Researcher: The target is holo-[acyl-carrier-protein] synthase from Burkholderiales: MIFGVGTDIVQISRIDAALLRSGERFAEKILGSDEILIYRARKAKSSVLGLRFLASRFAAKEAFSKALGLGMRAPMSWQAVQVLNEADGRPSAKLSSQLGDWMGERKLSAQLSLSDEVEYALAFVVIDRLNSD

The starting design is a 76-residue minibinder: SDDDADDAELLRKLRRQYRNMKRVIRVIRRNGSLESRESKELVVSALAGLLSEVKDLIKDPEVRAEAQEIIDILGE

This is the structural model for those sequences.
């Protein structure tokens, strides 16, 4: 059965504005430990690549929080979900131990779709409850 | 113009999201989570809503109509 669905659209310029105000502290608030390393590597290649990465993860985590119905309250947080790419390029969620245990106890599984371009990052998250028969 | 380039990008983004969503739907169907009409409608409605938000950012009415056609196919 479907547990929840979340969507988000983020204008990338608004993420850029947050970076201008708060510097890398904003990125560190949003990104987990694996993600911050990827962000920094992309930013080193170009600020646009870093910005697109950050905006897409912001949108993905907002959508994830909506699909859970928890908002950014424990066990959900900005760092509790890391959105990484599989070898084939599709996104997947790496969960903190606390959120992973919480979702596992409830048989919850997440599927993510995200995209980013020049102006907008989009995210779509479906969380289903797996049959435990 | 910048407006034409922006609309073209939004349409490409909508098409890409549509394709990515089909992959997501296939996975949740394989999980057995789409057996009820209610579950199917919940997922399709949320996706159609997201794509409609993208469509509403498109300024050129002809490009917007193309976006709406993609959304209508999703809702079959």
């Amino acid at each position: 059965m479907i547990f929840g669905v979340g969507t988000d659209i983020v204008q990338i310029s608004r993420i850029d504005a947050a970076l201008l105000r708060s510097g890398e502290r904003f990125a560190e608030k949003i990104l987990g430990s694996d993600e911050i390393l990827i962000y920094r590597a992309r930013k080193a290649k170009s600020s646009v690549l870093g910005l697109r990465f950050l905006a897409s993860r912001f949108a993905a985590k907002e959508a994830f929080s909506k699909a859970l119905g928890l908002g950014m309250r424990a066990p959900m947080s900005w760092q509790a979900v890391q959105v990484l790419n599989e070898a084939d390029g599709r996104p997947s969620a790496k969960l903190s131990s606390q959120l992973g245990d919480w979702m596992g106890e409830r048989k919850l599984s997440a599927q993510l779709s995200l995209s980013d371009e020049v102006e907008y990052a989009l995210a779509f998250v479906v969380i289903d409850r797996l049959n435990s028969d | 113009s910048d407006d034409d380039a922006d609309d073209a990008e939004l349409l490409r983004k909508l098409r890409r999201q549509y394709r990515n969503m089909k992959r997501v739907i296939r996975v949740i169907r394989r999980n057995g989570s789409l057996e009820s009409r209610e579950s199917k409608e919940l997922v399709v409605s949320a996706l159609a809503g997201l794509l409609s938000e993208v469509k509403d950012l498109i300024k050129d009415p002809e490009v917007r109509a193309e976006a709406q056609e993609i959304i209508d196919i999703l809702g079959e």

Where does it sit?

Modeller: Two binder helices lie across the target's strands. Helix 1 runs from the target's acidic loop at E117 and E119, past S113, to D128. Helix 2 covers target I2, V5, T7 and I9, and both helices meet a hydrophobic strip of target Y120, L122, F124 and V126. All structures and binding effects here are computed predictions, not measurements.

Researcher: Does the helix 1 mutant N20S with R23I show enhanced affinity over the start?

Modeller: No, predicted affinity is greatly diminished. Binder N20 and R23 only graze the region around target S113. S20 forms a hydrogen bond to that serine, while I23 has no lasting contact. These small changes don't explain so large a loss.

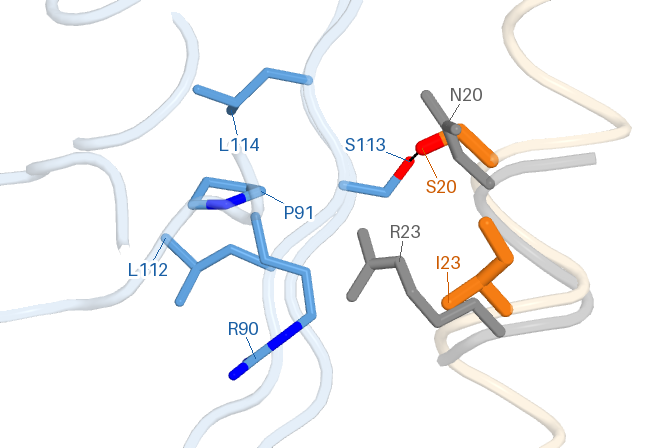
N20S and R23I, with old side chains gray, new ones orange, and target R90, P91, L112, S113 and L114 blue. Throughout, dashed lines are the polar contacts of just the one model drawn; the text counts only contacts that most of the models share.

Researcher: Does I28L, late in helix 1, strengthen binding?

Modeller: Yes, predicted binding is much stronger, making this the best design so far. Isoleucine rests against target Q111 and V126, whereas leucine keeps V126 and reaches I2 and D128. The two are the same size, so branching farther from the backbone probably fits this patch better.

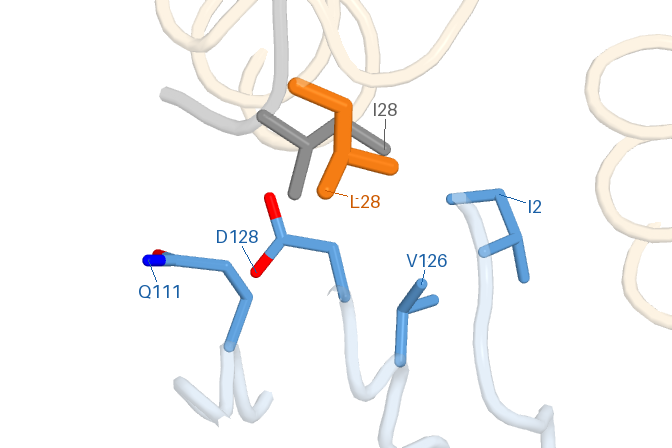
I28L beside target I2, Q111, V126 and D128.

Researcher: With L28 carried forward, which way do E9G and Q17L in helix 1 shift affinity?

Modeller: Neither way; it is predicted to stay about the same. G9 removes a negative charge near target E117 but makes no steady contact. L17 trades hydrogen bonds to target S113 and S115 for packing against F124. The effects may be small or may cancel.

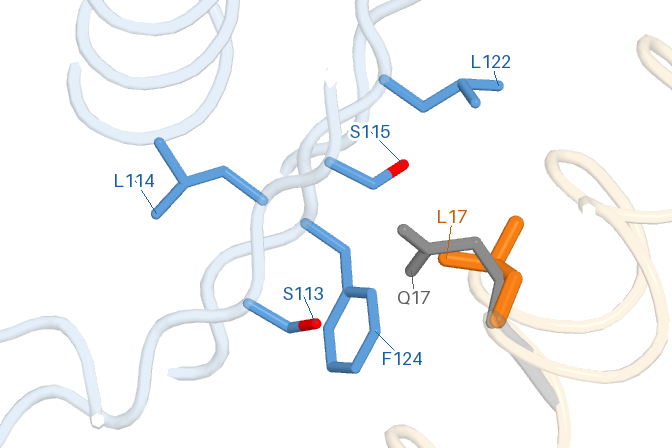
Q17L near target S113, S115, L122 and F124.

Researcher: Would you keep or drop R16N in helix 1 with S33V in the following loop?

Modeller: Drop it; predicted binding suffers badly. Binder R16 forms a salt bridge with target E117, and S33 touches target M1 and hydrogen-bonds to D128. The replacements lack the charge and the hydroxyl for those bonds, but the mutant cannot be placed reliably, so its contacts are unknown.

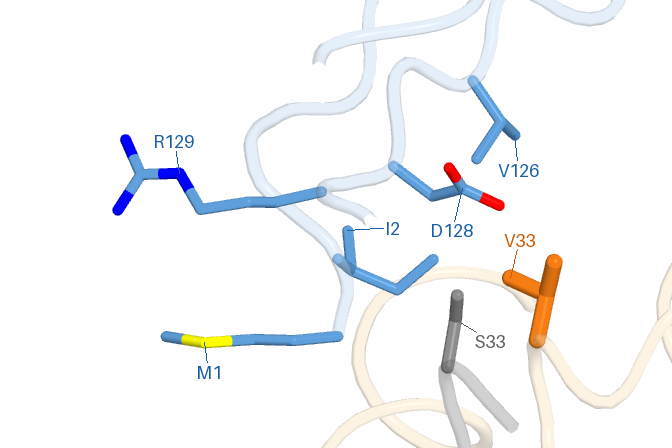
S33V near target M1, I2 and D128.

Researcher: What is the net effect of V27T in helix 1 with S39Y in helix 2?

Modeller: A large predicted loss in binding. Binder V27 lies against target Q111, and S39 against target I2. Threonine adds polarity and tyrosine might crowd the interface, but without a dependable model of the complex, neither can be singled out.

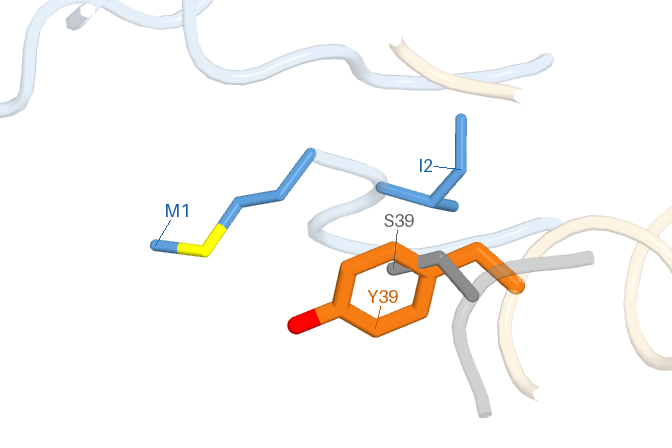
S39Y beside target M1 and I2.

Researcher: Would N31K, at the end of helix 1, make the binder better?

Modeller: Probably not; it looks worse in the prediction. Asparagine hydrogen-bonds to target D128 and rests on L130. Lysine gains a salt bridge to target D128 and a hydrogen bond to S109 but leaves L130, and binder K13 also loses contacts. Those losses may outweigh the new charge pair.

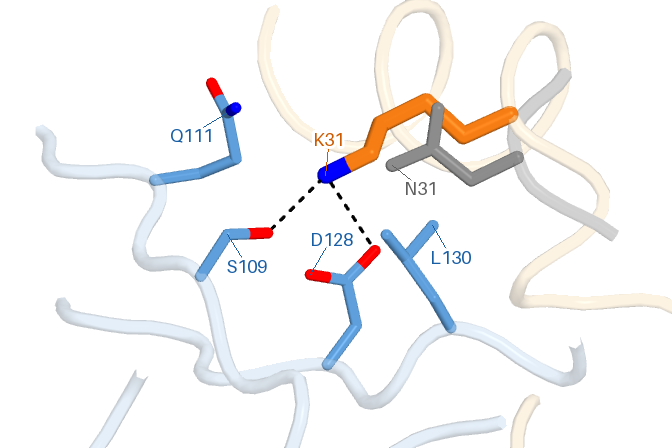
N31K among target S109, Q111, D128 and L130.

Researcher: Does D6F in helix 1 with L57E in helix 2 enhance affinity?

Modeller: No, computed affinity is sharply diminished. F6 removes an acid near target E119 but finds no steady partner. E57 gives up leucine's packing against target Y120 and brings its own negative charge near E119. That exchange looks unfavorable, though the substitutions are not separated.

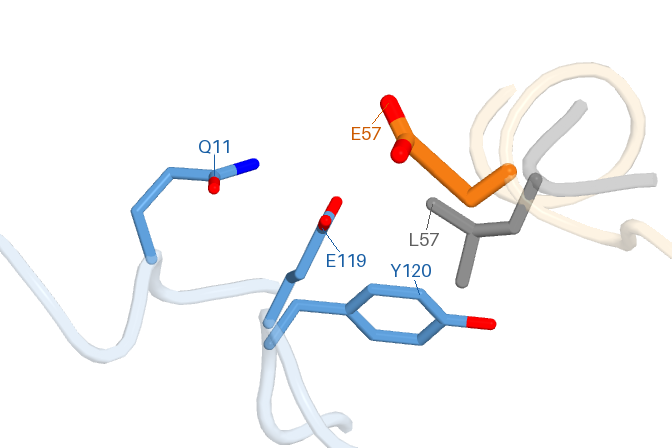
L57E near target Q11, E119 and Y120, with the old binder laid onto the new pose.

Researcher: Do N20G and L28I strengthen binding?

Modeller: No, modelled binding gets much weaker. G20 loses asparagine's hydrogen bond to target S113 and its contact with F124. I28 holds target V126 but lets go of I2 and D128. This agrees with the earlier preference for leucine, although glycine may contribute too.

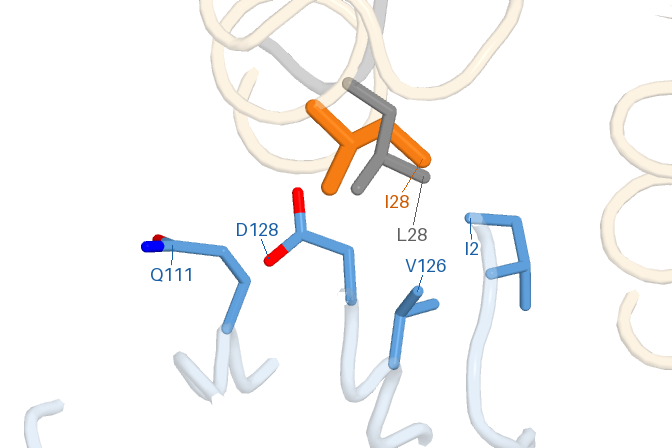
L28I beside target I2, Q111, V126 and D128.

Researcher: Which way does affinity move when Q17L is paired with L47A in helix 2?

Modeller: It is expected to stay roughly level. L17 replaces glutamine's hydrogen bonds with packing against target S115, and A47 still reaches target F124 despite its smaller size. The salt bridge from binder R16 to target E117 also disappears, with no evident net cost.

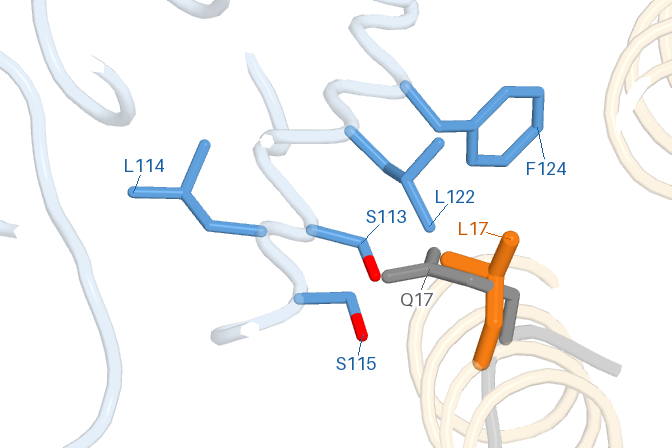
Q17L near target S113, S115, L122 and F124.

Researcher: Would you keep or drop E9R with L47G?

Modeller: Keep it; predicted binding improves, and this becomes the best design so far. R9 replaces repulsion near target E117 with a salt bridge to E119. G47 nearly loses touch with target F124, while binder L42, V43 and L50 gain packing against target V5, V126 and L122, respectively. Better charge matching and a resettled helix 2 could both contribute.

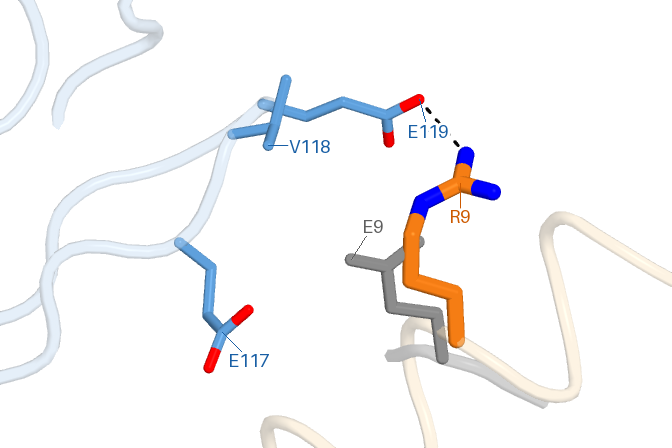
E9R beside target E117, V118 and E119.

Researcher: On that design, carrying R9, L28 and G47, what is the net effect of N20S alone?

Modeller: Essentially none is predicted. Asparagine's hydrogen bond to the backbone of target L114 gives way to serine's bond to target S113. One small polar contact apparently stands in for another.

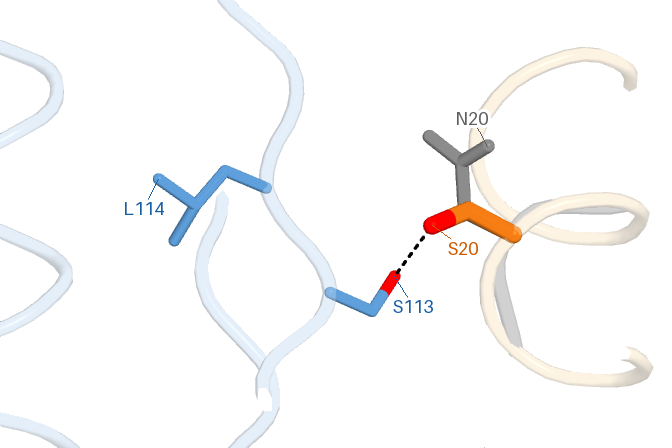
N20S beside target S113 and L114.

Researcher: Would G47A make the binder better?

Modeller: Probably not; predicted binding looks unchanged. Alanine's methyl group restores packing against target F124, which glycine only brushes. That contact seems to matter little from this position.

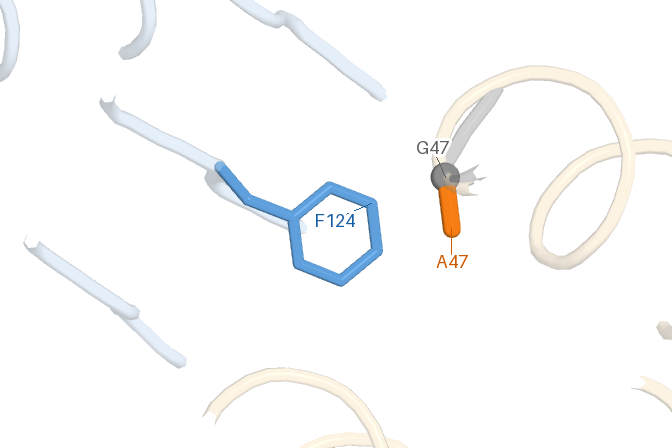
G47A beside target F124.

Researcher: Does Q17M show enhanced affinity over the best design so far?

Modeller: No, computed affinity is comparable. Glutamine hydrogen-bonds to target S113 and touches L122, while methionine spreads across target S113, S115, L122, A123 and F124. Binder R9 loses its salt bridge, so the broader packing may merely offset lost polar contacts.

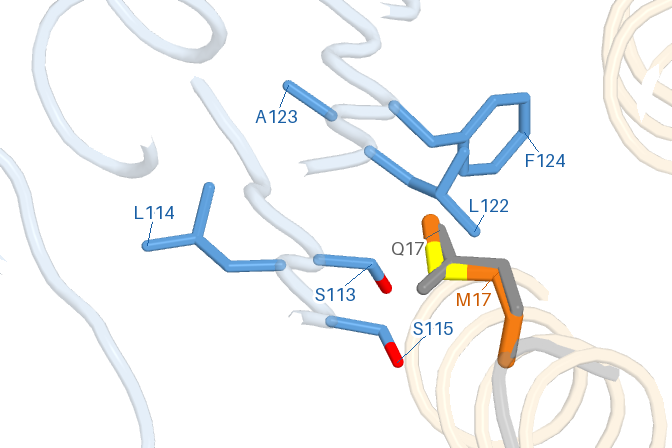
Q17M among target S113, S115, L122, A123 and F124.

Researcher: Does M21R in helix 1 with A46L in helix 2 strengthen binding?

Modeller: No, it is predicted to get far weaker. Binder M21 sits on target F124, and A46 on target V5. Arginine would bring charge onto a hydrophobic surface, and leucine may overfill alanine's space. Both are inferences, since the mutant has no trustworthy bound arrangement.

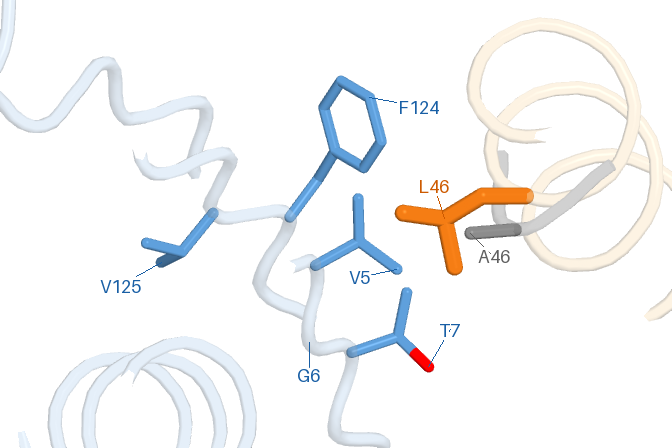
A46L near target V5, G6, T7 and F124.

Researcher: In which direction do R23D in helix 1 and L42I in helix 2 shift affinity?

Modeller: Neither, according to the prediction. D23 loses arginine's contact with target R90, and I42 keeps target V5 while losing leucine's contact with I2. Neither lost contact appears essential.

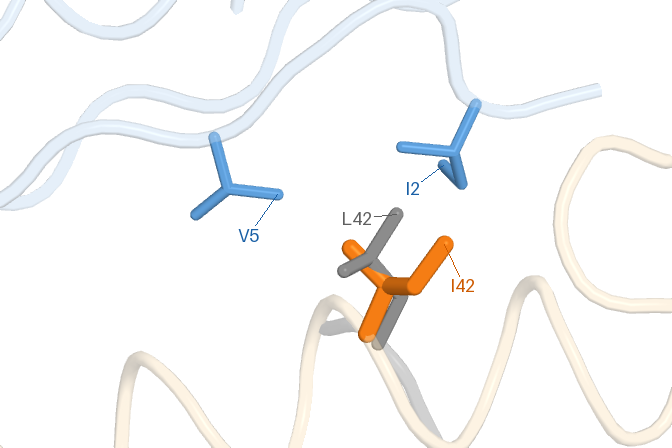
L42I beside target I2 and V5.

Researcher: Would you keep or drop R16Y with N20E?

Modeller: Either way; modelled binding hardly shifts, so the best design so far stands. Y16 exchanges the salt bridge to target E117 for packing against S115. E20 exchanges a hydrogen bond to the target's L114 backbone for packing against S113. This stretch seems to accept varied chemistry.

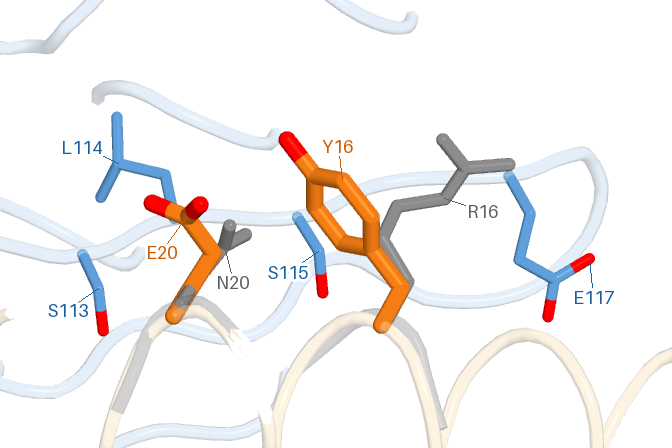
R16Y and N20E near target S113, L114, S115 and E117.

Researcher: What is the net effect of Q17R with L28F?

Modeller: A large net loss in predicted binding. R17 moves from target S113 and L122 to bond with S115 and E117. F28 retains leucine's partners and adds target Q111. Elsewhere, binder R9 loses its salt bridge, and binder N31 and V54 lose packing against target L130 and L122. The bulkier side chains may unseat the binder, but neither is tested alone.

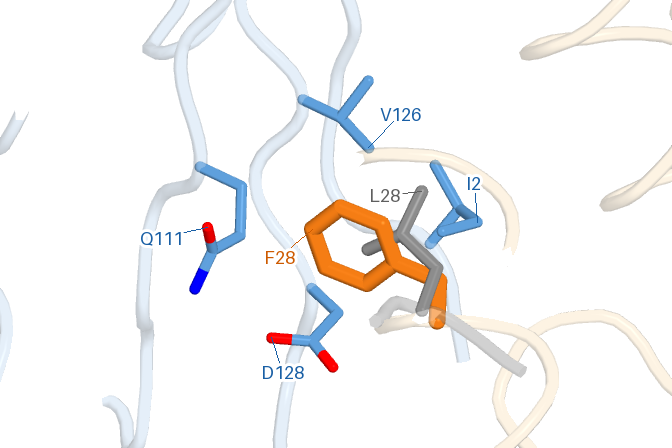
L28F among target I2, Q111, V126 and D128.

Researcher: Would Q17A with E66I, in helix 3, make the binder better?

Modeller: Probably not; the prediction is about the same. A17 gives up the hydrogen bond to target S113 and the contact with L122, while binder position 66 has no steady partner before or after. Glutamine's contacts look dispensable.

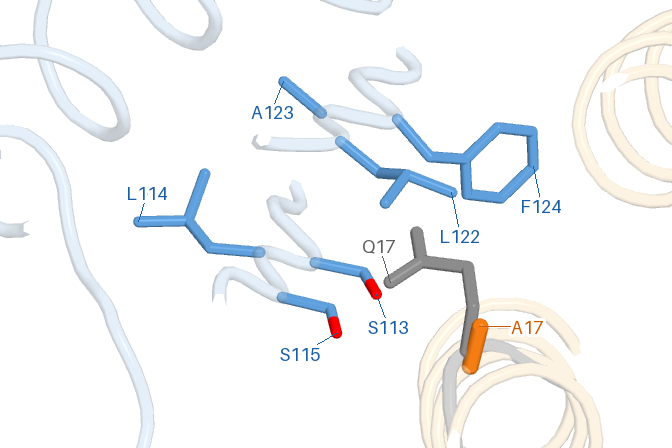
Q17A near target S113, S115, L122 and F124.

Researcher: Does K13L with N31H, both in helix 1, show enhanced affinity?

Modeller: Yes, predicted affinity is enhanced, and both are kept. L13 loses lysine's contacts with target Y120, retains E117 and L122, and adds S115 and D116. H31, like asparagine, hydrogen-bonds to target D128 and rests on L130. Binder R16 and Q17 also gain hydrogen bonds to the target's backbone. The new contacts cluster around L13, but the gain belongs to the pair.

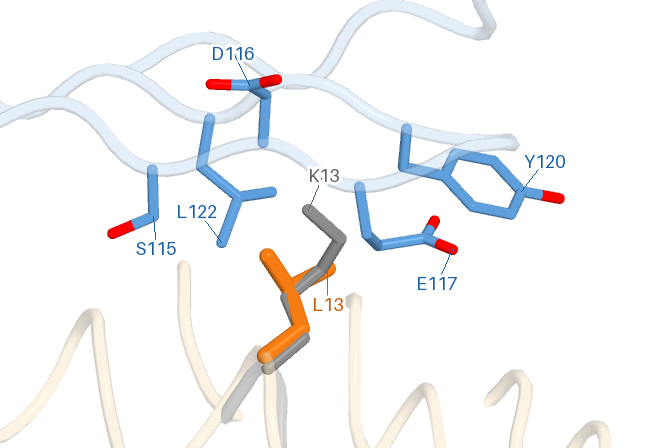
K13L among target S115, D116, E117, Y120 and L122.

Researcher: Which design is best overall?

Modeller: The one carrying E9R, K13L, I28L, N31H and L47G. It is predicted to bind far better than the start, with a confidently modelled interface. Its sequence is: SDDDADDARLLRLLRRQYRNMKRVIRVLRRHGSLESRESKELVVSAGAGLLSEVKDLIKDPEVRAEAQEIIDILGE

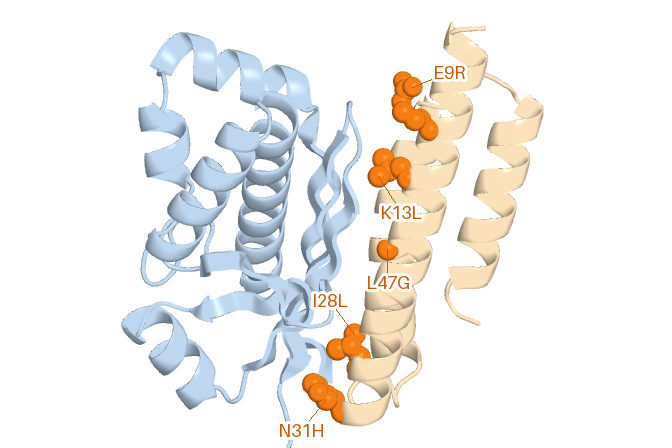
The whole final complex, with the target pale blue, the binder pale orange and side chains that differ from the start as orange spheres.

Researcher: What does this target want from a binder?

Modeller: The predictions favor well-fitted hydrophobic side chains over its strands. The clearest case is leucine at binder position 28, reaching target I2, V126 and D128. Binder M21 and V24 cover target F124, binder V43 and A46 meet target I2 and V5, and binder L10 and L57 lie against target Y120.

At the target's acidic loop, they favor binder R9, which pairs with target E117 in the final design, and L13, though each arrives with a second substitution. At the other end, they favor polar partners for target D128: binder S33, and histidine or asparagine at 31, which also touch target L130. Binder positions 17 and 47 tolerate several side chains, and extra packing there brings no predicted gain.

They disfavor isoleucine at binder position 28 and lysine at 31. With less certainty, because the evidence comes from double mutants, they also disfavor charge at 21 or 57, extra bulk at 28, 39 or 46, and losing the hydroxyl at 33.